# Interface edits in an antibody Fv designed against a phytocyanin domain

The target is a phytocyanin domain-containing protein from the Solanaceae, and the sequence used may cover only one domain of it. The site centres on a short, largely hydrophobic strand with acidic residues at one end, together with nearby loops.

Target sequence: MAGCATNLMYLFLILGLAAPTLATEYMVGGSVGWSLDANLQLWLNGKTFKVGDVLVFNYDPKLCNLVQVDITGYSTCLPTNILYIDDSGKTTITLSKAGVFYYISSLSNTCLDGLKITITVL

Starting Fv: VH: EVQLVQSGAEVKKPGASVKVSCKASGYTFTYYAMHWVRQAPGQGLEWIGYILLRIDFRTYRRKFQGRVTMTADTSTSTVYMELSSLRSEDTAVYYCARRSSQKRLNSPFSYWGQGTLVTVSS VL: DVQVTQSPSSLSASVGDRVTITCRSSQSLEPEAGKDALSWYLHKPGKAPQLLIYEASNRASGVPDRFSGSGSGTDFTLTISSLQPEDFATYYCQQGTITPYTFGQGTKVEIK

A model of the two together, with the target as the first chain:
């Protein structure tokens, strides 16, 4: 069994195959969660998101929700092109593709008050 | 079983308004967007807009902006589409349609009403 | 606005024929996550449209195996492998990625 495992690693190196990358699960906003009380810009500092990573949004559904929008909906807080919506209080998003993704809360004035985030996936 | 039942055919004069109803059954009415789509004689299908009661949100295709209003009555699970300032080119069969998913608003139209013919003539 | 254009606008065919309809989008329909939101509908006069294919290639429930979809990005194809009498209808592609959602102009499949 040890020889089989060694041969598999050698075969990966010969074929030039990249080693699999580890997925990371992020609690958006840290322990504060998805809320106007979170410092989301500070939370973003130093984070690099990769395909396969997971975002977890925890929130009080009476106060906010999670809406995936395009750049126009993000900048205006008018979600004319809604891609995804959840108001359950916990939303899990798997980052399945490289690109730029936009999330807001559409309840009341929460988006205008700053409950929104841009996620760049490499 | 999901069912969408629309109001009957209407004949209107130019400049009038029409209000078409779509009664829904077999699902949690407020959790899904209700779309409206029309087909003018000899033409293809044209998306008009949708209403999503879950977040009290409405969006309309630009050419209908200012002439269309979508409302709902949750006690009867009925959506209404009112089109005002009618023109002869508004003669069409109007359909209500529901997407397959409550959370992903790019899912297909899996359920359709039977259609309502609106004829605009002098 | 995203335009989707079908080809051909109409065709004549016999029962048993293989039919291919194409749909071209003015922009890529490849989403940020998931599969392309490109659907195909069958529409007969006096009937509501019927969903055939979603996410470019998945058959809707109850749709016969003779219907298949393929493609990604900007170019998509609906294929009917062996045309049946009930398949004479107008077919529409529809993009659901970006509002306003848009339908192709339709392809009328007529009996030869």
């Amino acid at each position: 069994m040890a020889g089989c495992a060694t041969n598999l690693m050698y075969l990966f190196l010969i074929l030039g195959l990249a080693a699999p990358t580890l997925a990371t699960e992020y609690m958006v906003g840290g322990s504060v969660g998805w809320s106007l009380d979170a410092n989301l810009q500070l939370w973003l500092n130093g984070k690099t998101f990769k395909v396969g990573d997971v975002l977890v949004f925890n929130y009080d559904p009476k106060l906010c929700n999670l809406v995936q929008v395009d750049i126009t909906g993000y900048s205006t807080c008018l979600p004319t092109n809604i891609l995804y919506i959840d108001d359950s209080g916990k939303t899990t998003i798997t980052l399945s593709k490289a690109g730029v993704f936009y999330y807001i809360s559409s309840l009341s004035n929460t988006c205008l008050d700053g409950l929104k985030i841009t996620i760049t996936v490499l | 079983e999901v069912q969408l039942v629309q109001s009957g055919a209407e004949v209107k004069k130019p400049g009038a308004s029409v209000k078409v109803s779509c009664k829904a059954s077999g699902y949690t009415f407020t959790y899904y967007a209700m779309h409206w789509v029309r087909q003018a004689p000899g033409q293809g299908l044209e998306w008009i807009g949708y209403i999503l009661l879950r977040i009290d949100f409405r969006t309309y295709r630009r050419k209908f902006q200012g002439r269309v209003t979508m409302t709902a009555d949750t006690s009867t699970s009925t959506v209404y589409m009112e089109l005002s300032s009618l023109r002869s080119e508004d003669t069409a069969v109007y359909y209500c349609a529901r997407r397959s998913s409550q959370k992903r608003l790019n899912s297909p139209f899996s359920y359709w009403g039977q259609g309502t013919l609106v004829t605009v003539s002098s | 606005d995203v335009q989707v254009t079908q080809s051909p606008s109409s065709l004549s065919a016999s029962v048993g024929d293989r039919v291919t309809i194409t749909c071209r989008s003015s922009q890529s329909l490849e989403p940020e996550a998931g599969k392309d939101a490109l659907s195909w509908y069958l529409h007969k006069p006096g009937k509501a449209p019927q969903l055939l294919i979603y996410e470019a290639s998945n058959r809707a429930s109850g749709v016969p195996d003779r219907f298949s979809g393929s493609g990604s990005g900007t170019d998509f194809t609906l294929t009917i492998s062996s045309l049946q009498p009930e398949d004479f209808a107008t077919y529409y592609c529809q993009q659901g990625t970006i509002t306003p959602y848009t339908f192709g102009q339709g392809t009328k499949v007529e009996i030869k």

No affinity experiments underlie this ranked series of mutants; the structures and outcomes are all computed predictions. Binder residues carry H: or L: for the heavy or light chain, target residues have no prefix, and numbering is sequential along each chain. Each mutant is built on, and compared with, the best design so far, called the working design.

In the starting model, CDR-H3 lies along the target strand L83–D86, and CDR-H2 contacts residues from P79 to D87. The light chain reaches T80, K97 and F101.

## The heavy-chain loops at Y84–D87

The H:R54H/H:K103V mutant is predicted to bind far worse than the starting design. H:R54 originally forms a salt bridge with D87, while H:K103 forms one with D86, rests against Y84 and shares a main-chain hydrogen bond with I85. The mutant cannot be placed reliably on the target. Loss of positive charge opposite the aspartates is a plausible cause, although the two edits are not separated here.

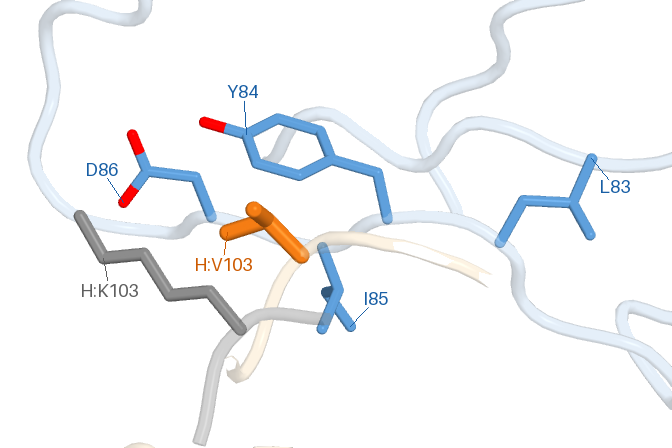
H:K103V beside L83, Y84, I85 and D86, with the old side chain in gray, the new one in orange and target residues in blue. In every panel, a dashed line is a polar contact in that particular model; a bond that most other predictions lack is treated as absent in the text.

In the H:R104T mutant, the computed association with the target is much weaker than in the working design. The arginine lies against Y84, whereas the threonine version has no dependable binding geometry. A long side chain can cover the face of an aromatic ring, which a short, branched one probably cannot do from this position.

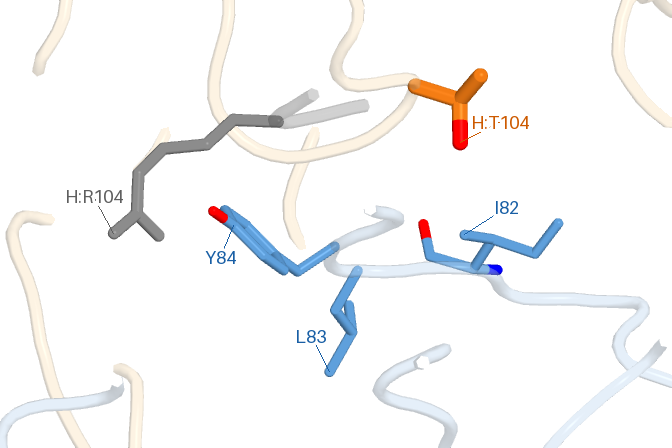
H:R104T, overlaid on the earlier design's pose, with I82, L83 and Y84.

The binder with H:Y31K/H:Q102P is predicted to outbind the working design, and both edits are carried forward. H:Y31 has no stable target contact, while the new lysine just reaches D87. Position H:102 grazes I85 as either glutamine or proline. The lysine may add attraction to the acidic patch and the proline may stiffen CDR-H3, but neither edit can be credited alone.

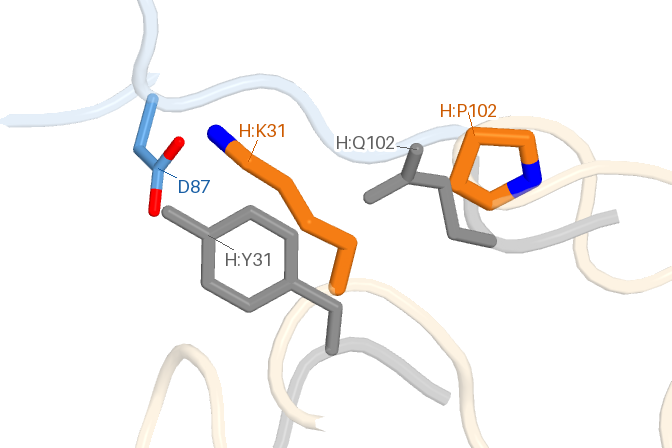
H:Y31K and H:Q102P, shown with D87.

## CDR-L1 and CDR-H2

Predicted binding strength for the L:E32Q mutant seems about level with the working design, which stays unchanged. Glutamine keeps the glutamate's packing against F101 and adds a hydrogen bond to the V100 backbone. The negative charge therefore appears dispensable, and the added bond brings no evident benefit.

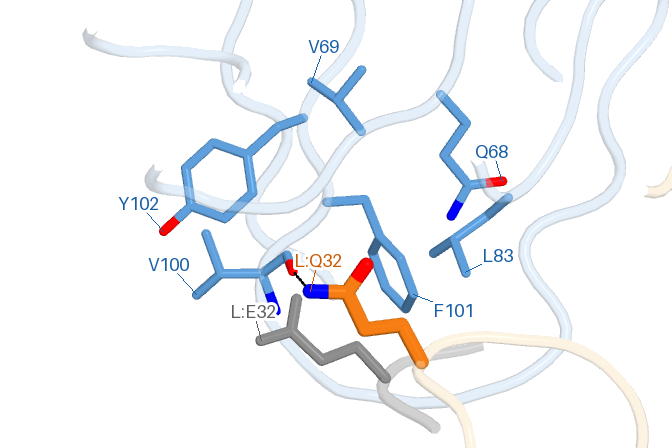
L:E32Q among Q68, V69, L83, V100, F101 and Y102.

The H:L52Q edit is expected to leave the binder far less able to bind the target. Leucine and glutamine both make only marginal contact with I82 and I85, but the surroundings shift. H:K103 loses its packing against I85, and the hydrogen bond to the T80 backbone passes from L:T99 to H:Y50. N81 gains a backbone hydrogen bond from L:T97 and packing from L:T99. The direct contacts do not explain so large a loss; the leucine may help seat the neighbouring loops in a way that a polar amide cannot.

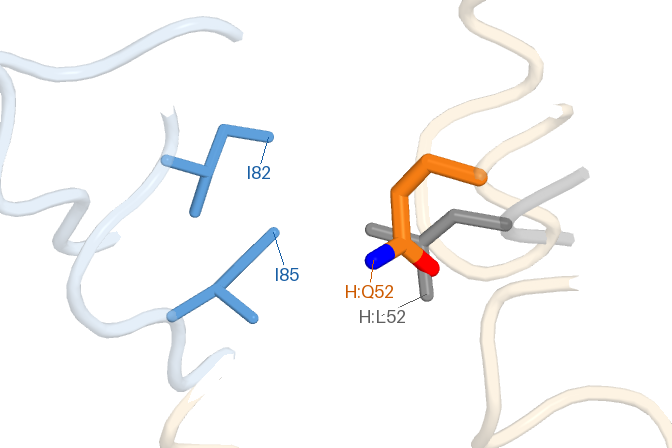
H:L52Q with I82 and I85.

With L:E32T, the modelled interaction is essentially undisturbed, and the edit is not retained. Threonine still lies against F101 and adds a hydrogen bond to Q68. As with glutamine, a neutral polar residue that preserves the F101 contact seems sufficient.

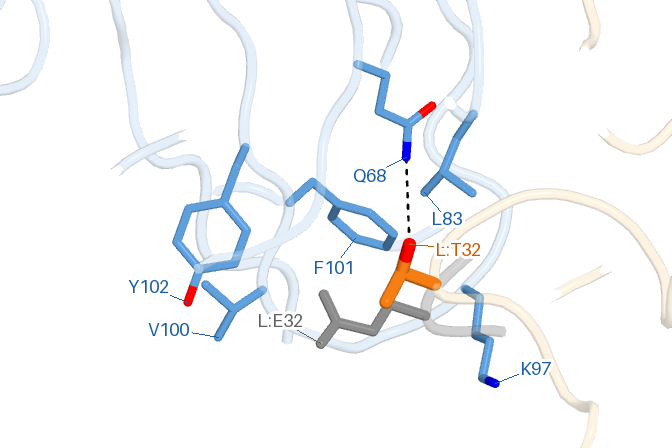
L:E32T with surrounding target residues, including Q68, V100 and F101.

Compared with the working design, the H:Y50L/H:R54Y mutant has far worse predicted binding. Before the edits, H:Y50 brushes I82 and H:R54 pairs with D87; afterwards, no reliable complex emerges. Tyrosine cannot replace arginine's charge, which may account for the result, but removing the ring at H:50 could also contribute.

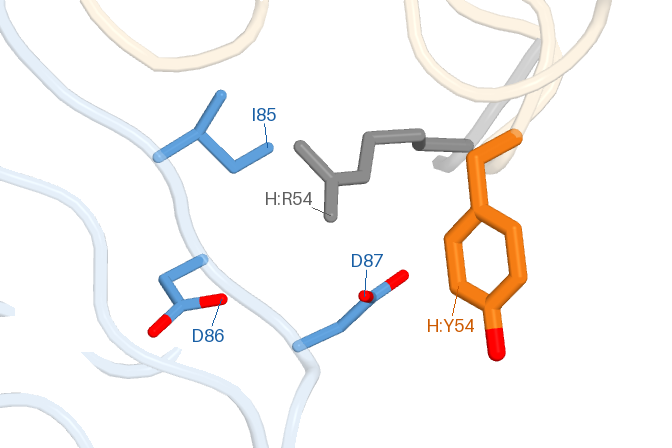
H:R54Y, overlaid on the earlier design's pose, with I85, D86 and D87.

In the H:Y50F/L:E32I mutant, the hold on the target is computed to be much weaker than in the working design. The original residues touch I82 lightly and pack against F101, respectively, and the mutant's placement is too uncertain to assign new contacts. One edit removes only a hydroxyl, while the other puts a branched hydrocarbon where polar residues are tolerated. Either loss of polarity might matter, and the contacts do not decide between them.

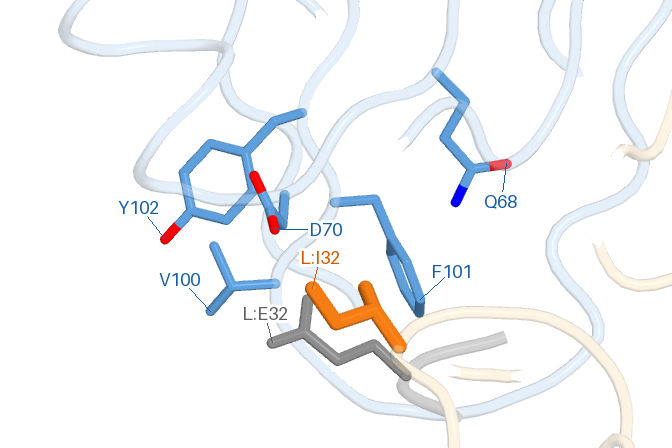
L:E32I, overlaid on the earlier design's pose, with Q68, D70, V100, F101 and Y102.

The binder with H:L52G/H:R54L is predicted to underperform the working design by a wide margin. It gives up the leucine near I82 and I85 and the arginine that bridges to D87, and it settles into no well-defined pose. Glycine may loosen CDR-H2, and leucine offers an aspartate no charge partner. The share of each edit is unknown.

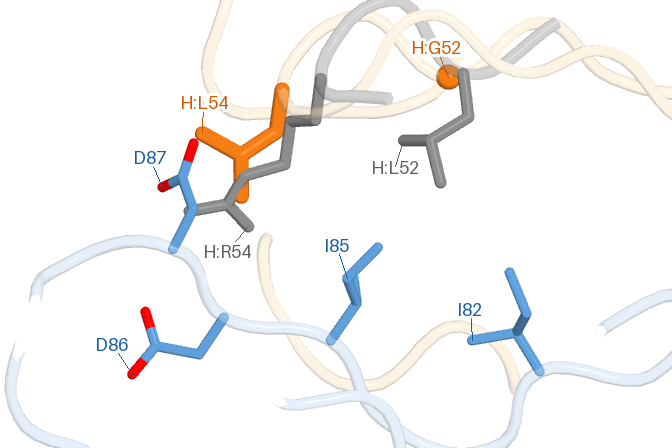
H:L52G and H:R54L with I82, I85, D86 and D87.

## Around L83, Y84 and F101

Computed binding strength for the H:L105I/L:E32V mutant is far lower than for the working design. H:L105 normally packs against I82 and I85 while its backbone bonds to that of L83, and L:E32 lies against F101. The mutant yields no trustworthy arrangement. Branching next to the backbone at H:105 could disturb the strand pairing, but this mutant also places a nonpolar residue at L:32, so the cause remains ambiguous.

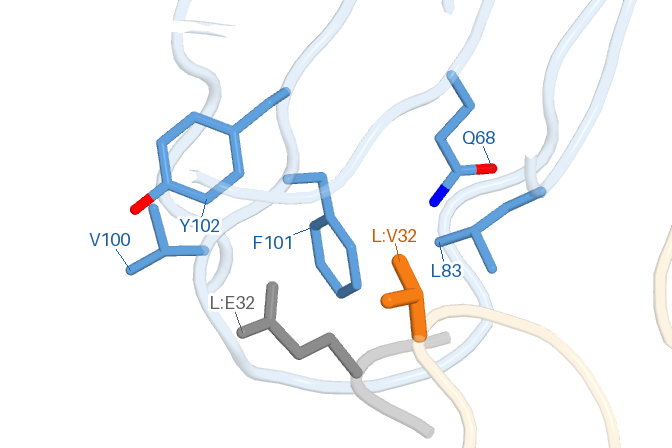
L:E32V, overlaid on the earlier design's pose, with Q68, L83, V100, F101 and Y102.

The H:R104T/L:E32D mutant is expected to be less able to bind the target than the working design. Aspartate preserves the F101 contact, but threonine only skims L83 and Y84, where arginine packs against the tyrosine. L:T99 also loses its hydrogen bond to the T80 backbone. Since H:R104T is unfavourable alone, it is the likelier cause, although the contacts do not show why the penalty is milder in this background.

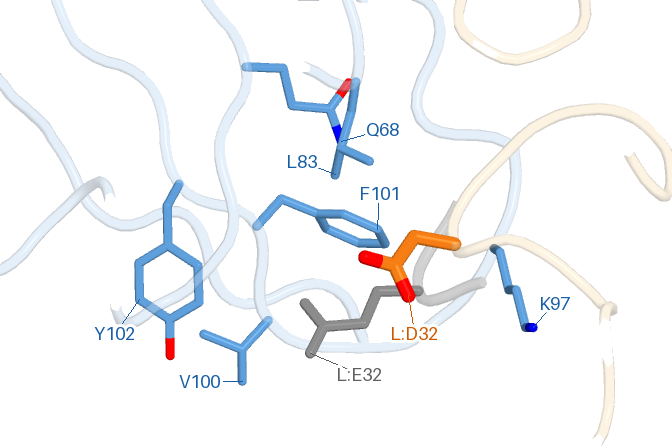
L:E32D with nearby target residues, including Q68, K97 and F101.

With H:K103G/H:L105A, the predicted interaction is severely undermined. In the working design, these residues pair with the backbones of I85 and L83, and their side chains together cover I82, Y84, I85 and D86, including the D86 salt bridge. The truncated mutant has no reliable bound model. Glycine and alanine can still form main-chain hydrogen bonds, so the loss probably reflects missing side-chain contacts or a more flexible loop.

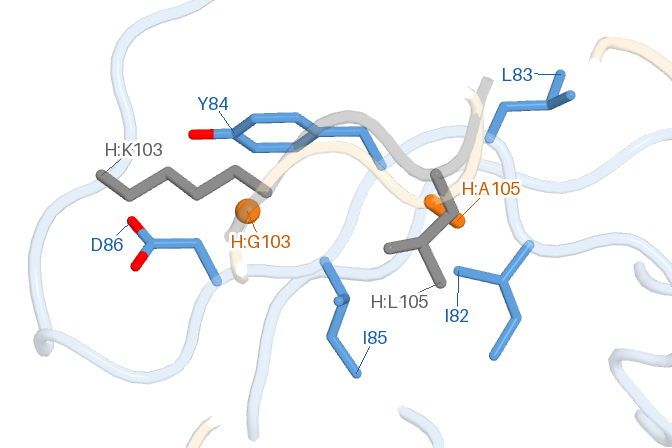
H:K103G and H:L105A with target residues I82 through D86.

Set against the working design, the H:N106T mutant is predicted to bind better, and the edit is carried forward. Asparagine hardly reaches L83, whereas threonine packs against it. Its methyl group plausibly gives the target leucine a better nonpolar partner than the amide does.

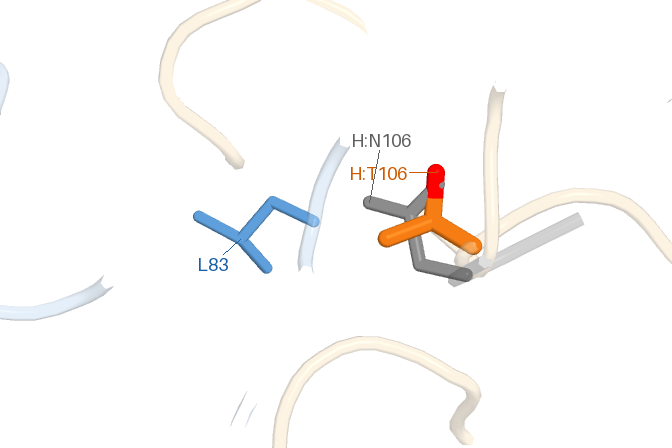
H:N106T with L83.

## The light-chain loops and the D86 contact

In the L:T97Y mutant, modelled binding is stronger than in the working design, and this edit is also kept. Threonine only grazes N81 and L83, while tyrosine makes a backbone hydrogen bond to N81 and packs against L83. Elsewhere, L:A33 comes to rest against S96, and L:E30 loses its packing and salt bridge with K97. Better coverage of L83 by the larger residue may help outweigh that loss.

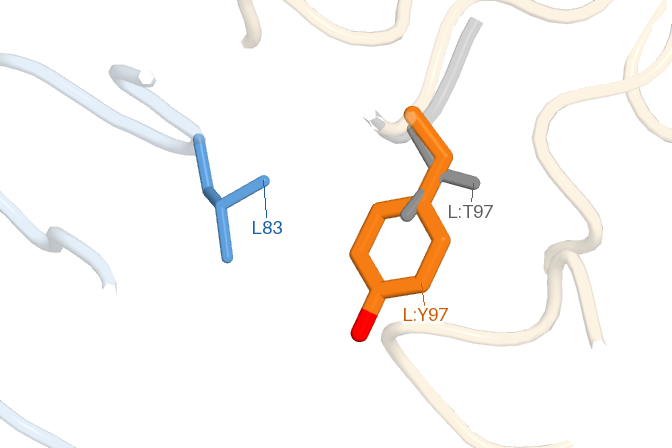
L:T97Y with L83.

The binder with L:A33T is predicted to underperform the working design. The backbone hydrogen bond to S96 survives, but the alanine's packing against that serine does not. L:E32 gains packing against F101, while H:T106 loses its packing against L83. Threonine may be too bulky for the close approach to S96, shifting the adjacent loops.

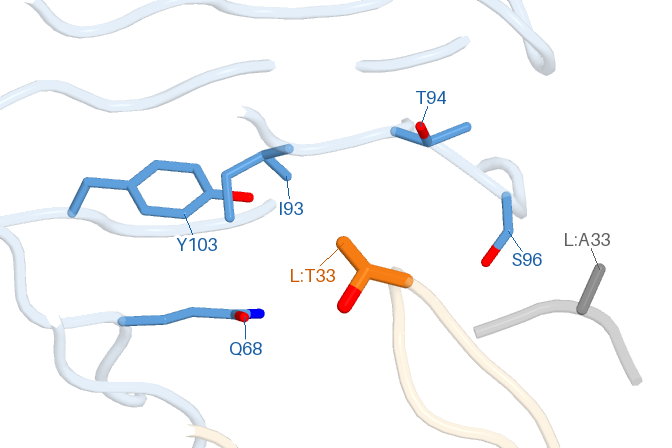
L:A33T, with the old binder overlaid on the new pose, near Q68, I93, T94, S96 and Y103.

Predicted binding strength for the H:K103T mutant is far lower than for the working design. Threonine keeps the packing against Y84 and D86 and the main-chain bond with I85, and both it and H:L105 gain packing against I85. The salt bridge to D86, however, disappears. This single edit suggests that the lysine's charge is central, in keeping with the mutants that carry valine or glycine here.

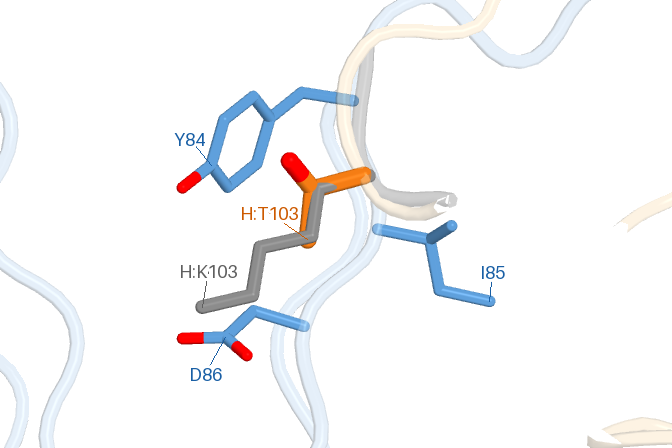
H:K103T with Y84, I85 and D86.

## The whole interface

The best design of the series carries H:Y31K/H:Q102P/H:N106T/L:T97Y. It is predicted to bind far better than the starting Fv, and its interface is modelled with confidence.

Final Fv: VH: EVQLVQSGAEVKKPGASVKVSCKASGYTFTKYAMHWVRQAPGQGLEWIGYILLRIDFRTYRRKFQGRVTMTADTSTSTVYMELSSLRSEDTAVYYCARRSSPKRLTSPFSYWGQGTLVTVSS VL: DVQVTQSPSSLSASVGDRVTITCRSSQSLEPEAGKDALSWYLHKPGKAPQLLIYEASNRASGVPDRFSGSGSGTDFTLTISSLQPEDFATYYCQQGYITPYTFGQGTKVEIK

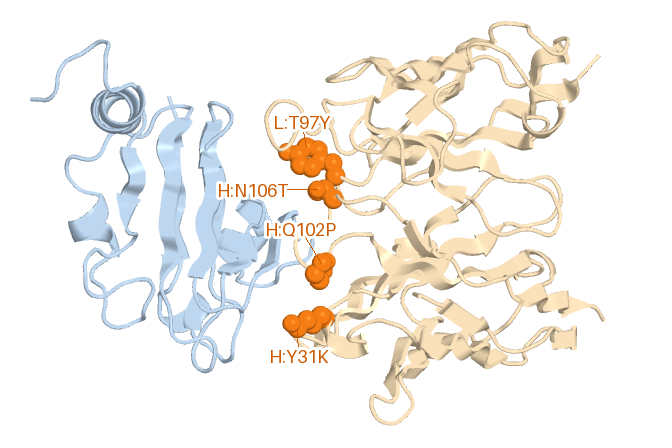
The final complex, with the target in pale blue, the binder in pale orange and side chains that differ from the start as orange spheres.

The predictions favour a CDR-H3 that pairs with the target strand through the backbones of H:K103 and H:L105, with positive charges facing the strand's acidic end. The case is clearest for lysine at H:103, opposite D86. Arginine at H:54, opposite D87, also appears important, although it is changed only alongside other residues. Lysine at H:31 and proline at H:102 are supported as a pair.

Along the hydrophobic stretch, the models favour a long side chain at H:104 against Y84, leucine at H:52, and probably leucine at H:105 beside I82. L83 is best covered by threonine at H:106 and tyrosine at L:97. H:I55, H:F57 and L:T99 add contacts to I85, P79 and T80–N81, respectively, but remain untested. In CDR-L1, a small alanine at L:33 suits S96, and L:32 accepts glutamate, glutamine or threonine.

The predictions argue against removing the charges that face D86 and D87, shortening H:R104, making H:L52 polar or enlarging L:A33. Replacements at H:Y50 or H:L105, and nonpolar residues at L:32, also warrant caution, though that evidence comes only from combined edits.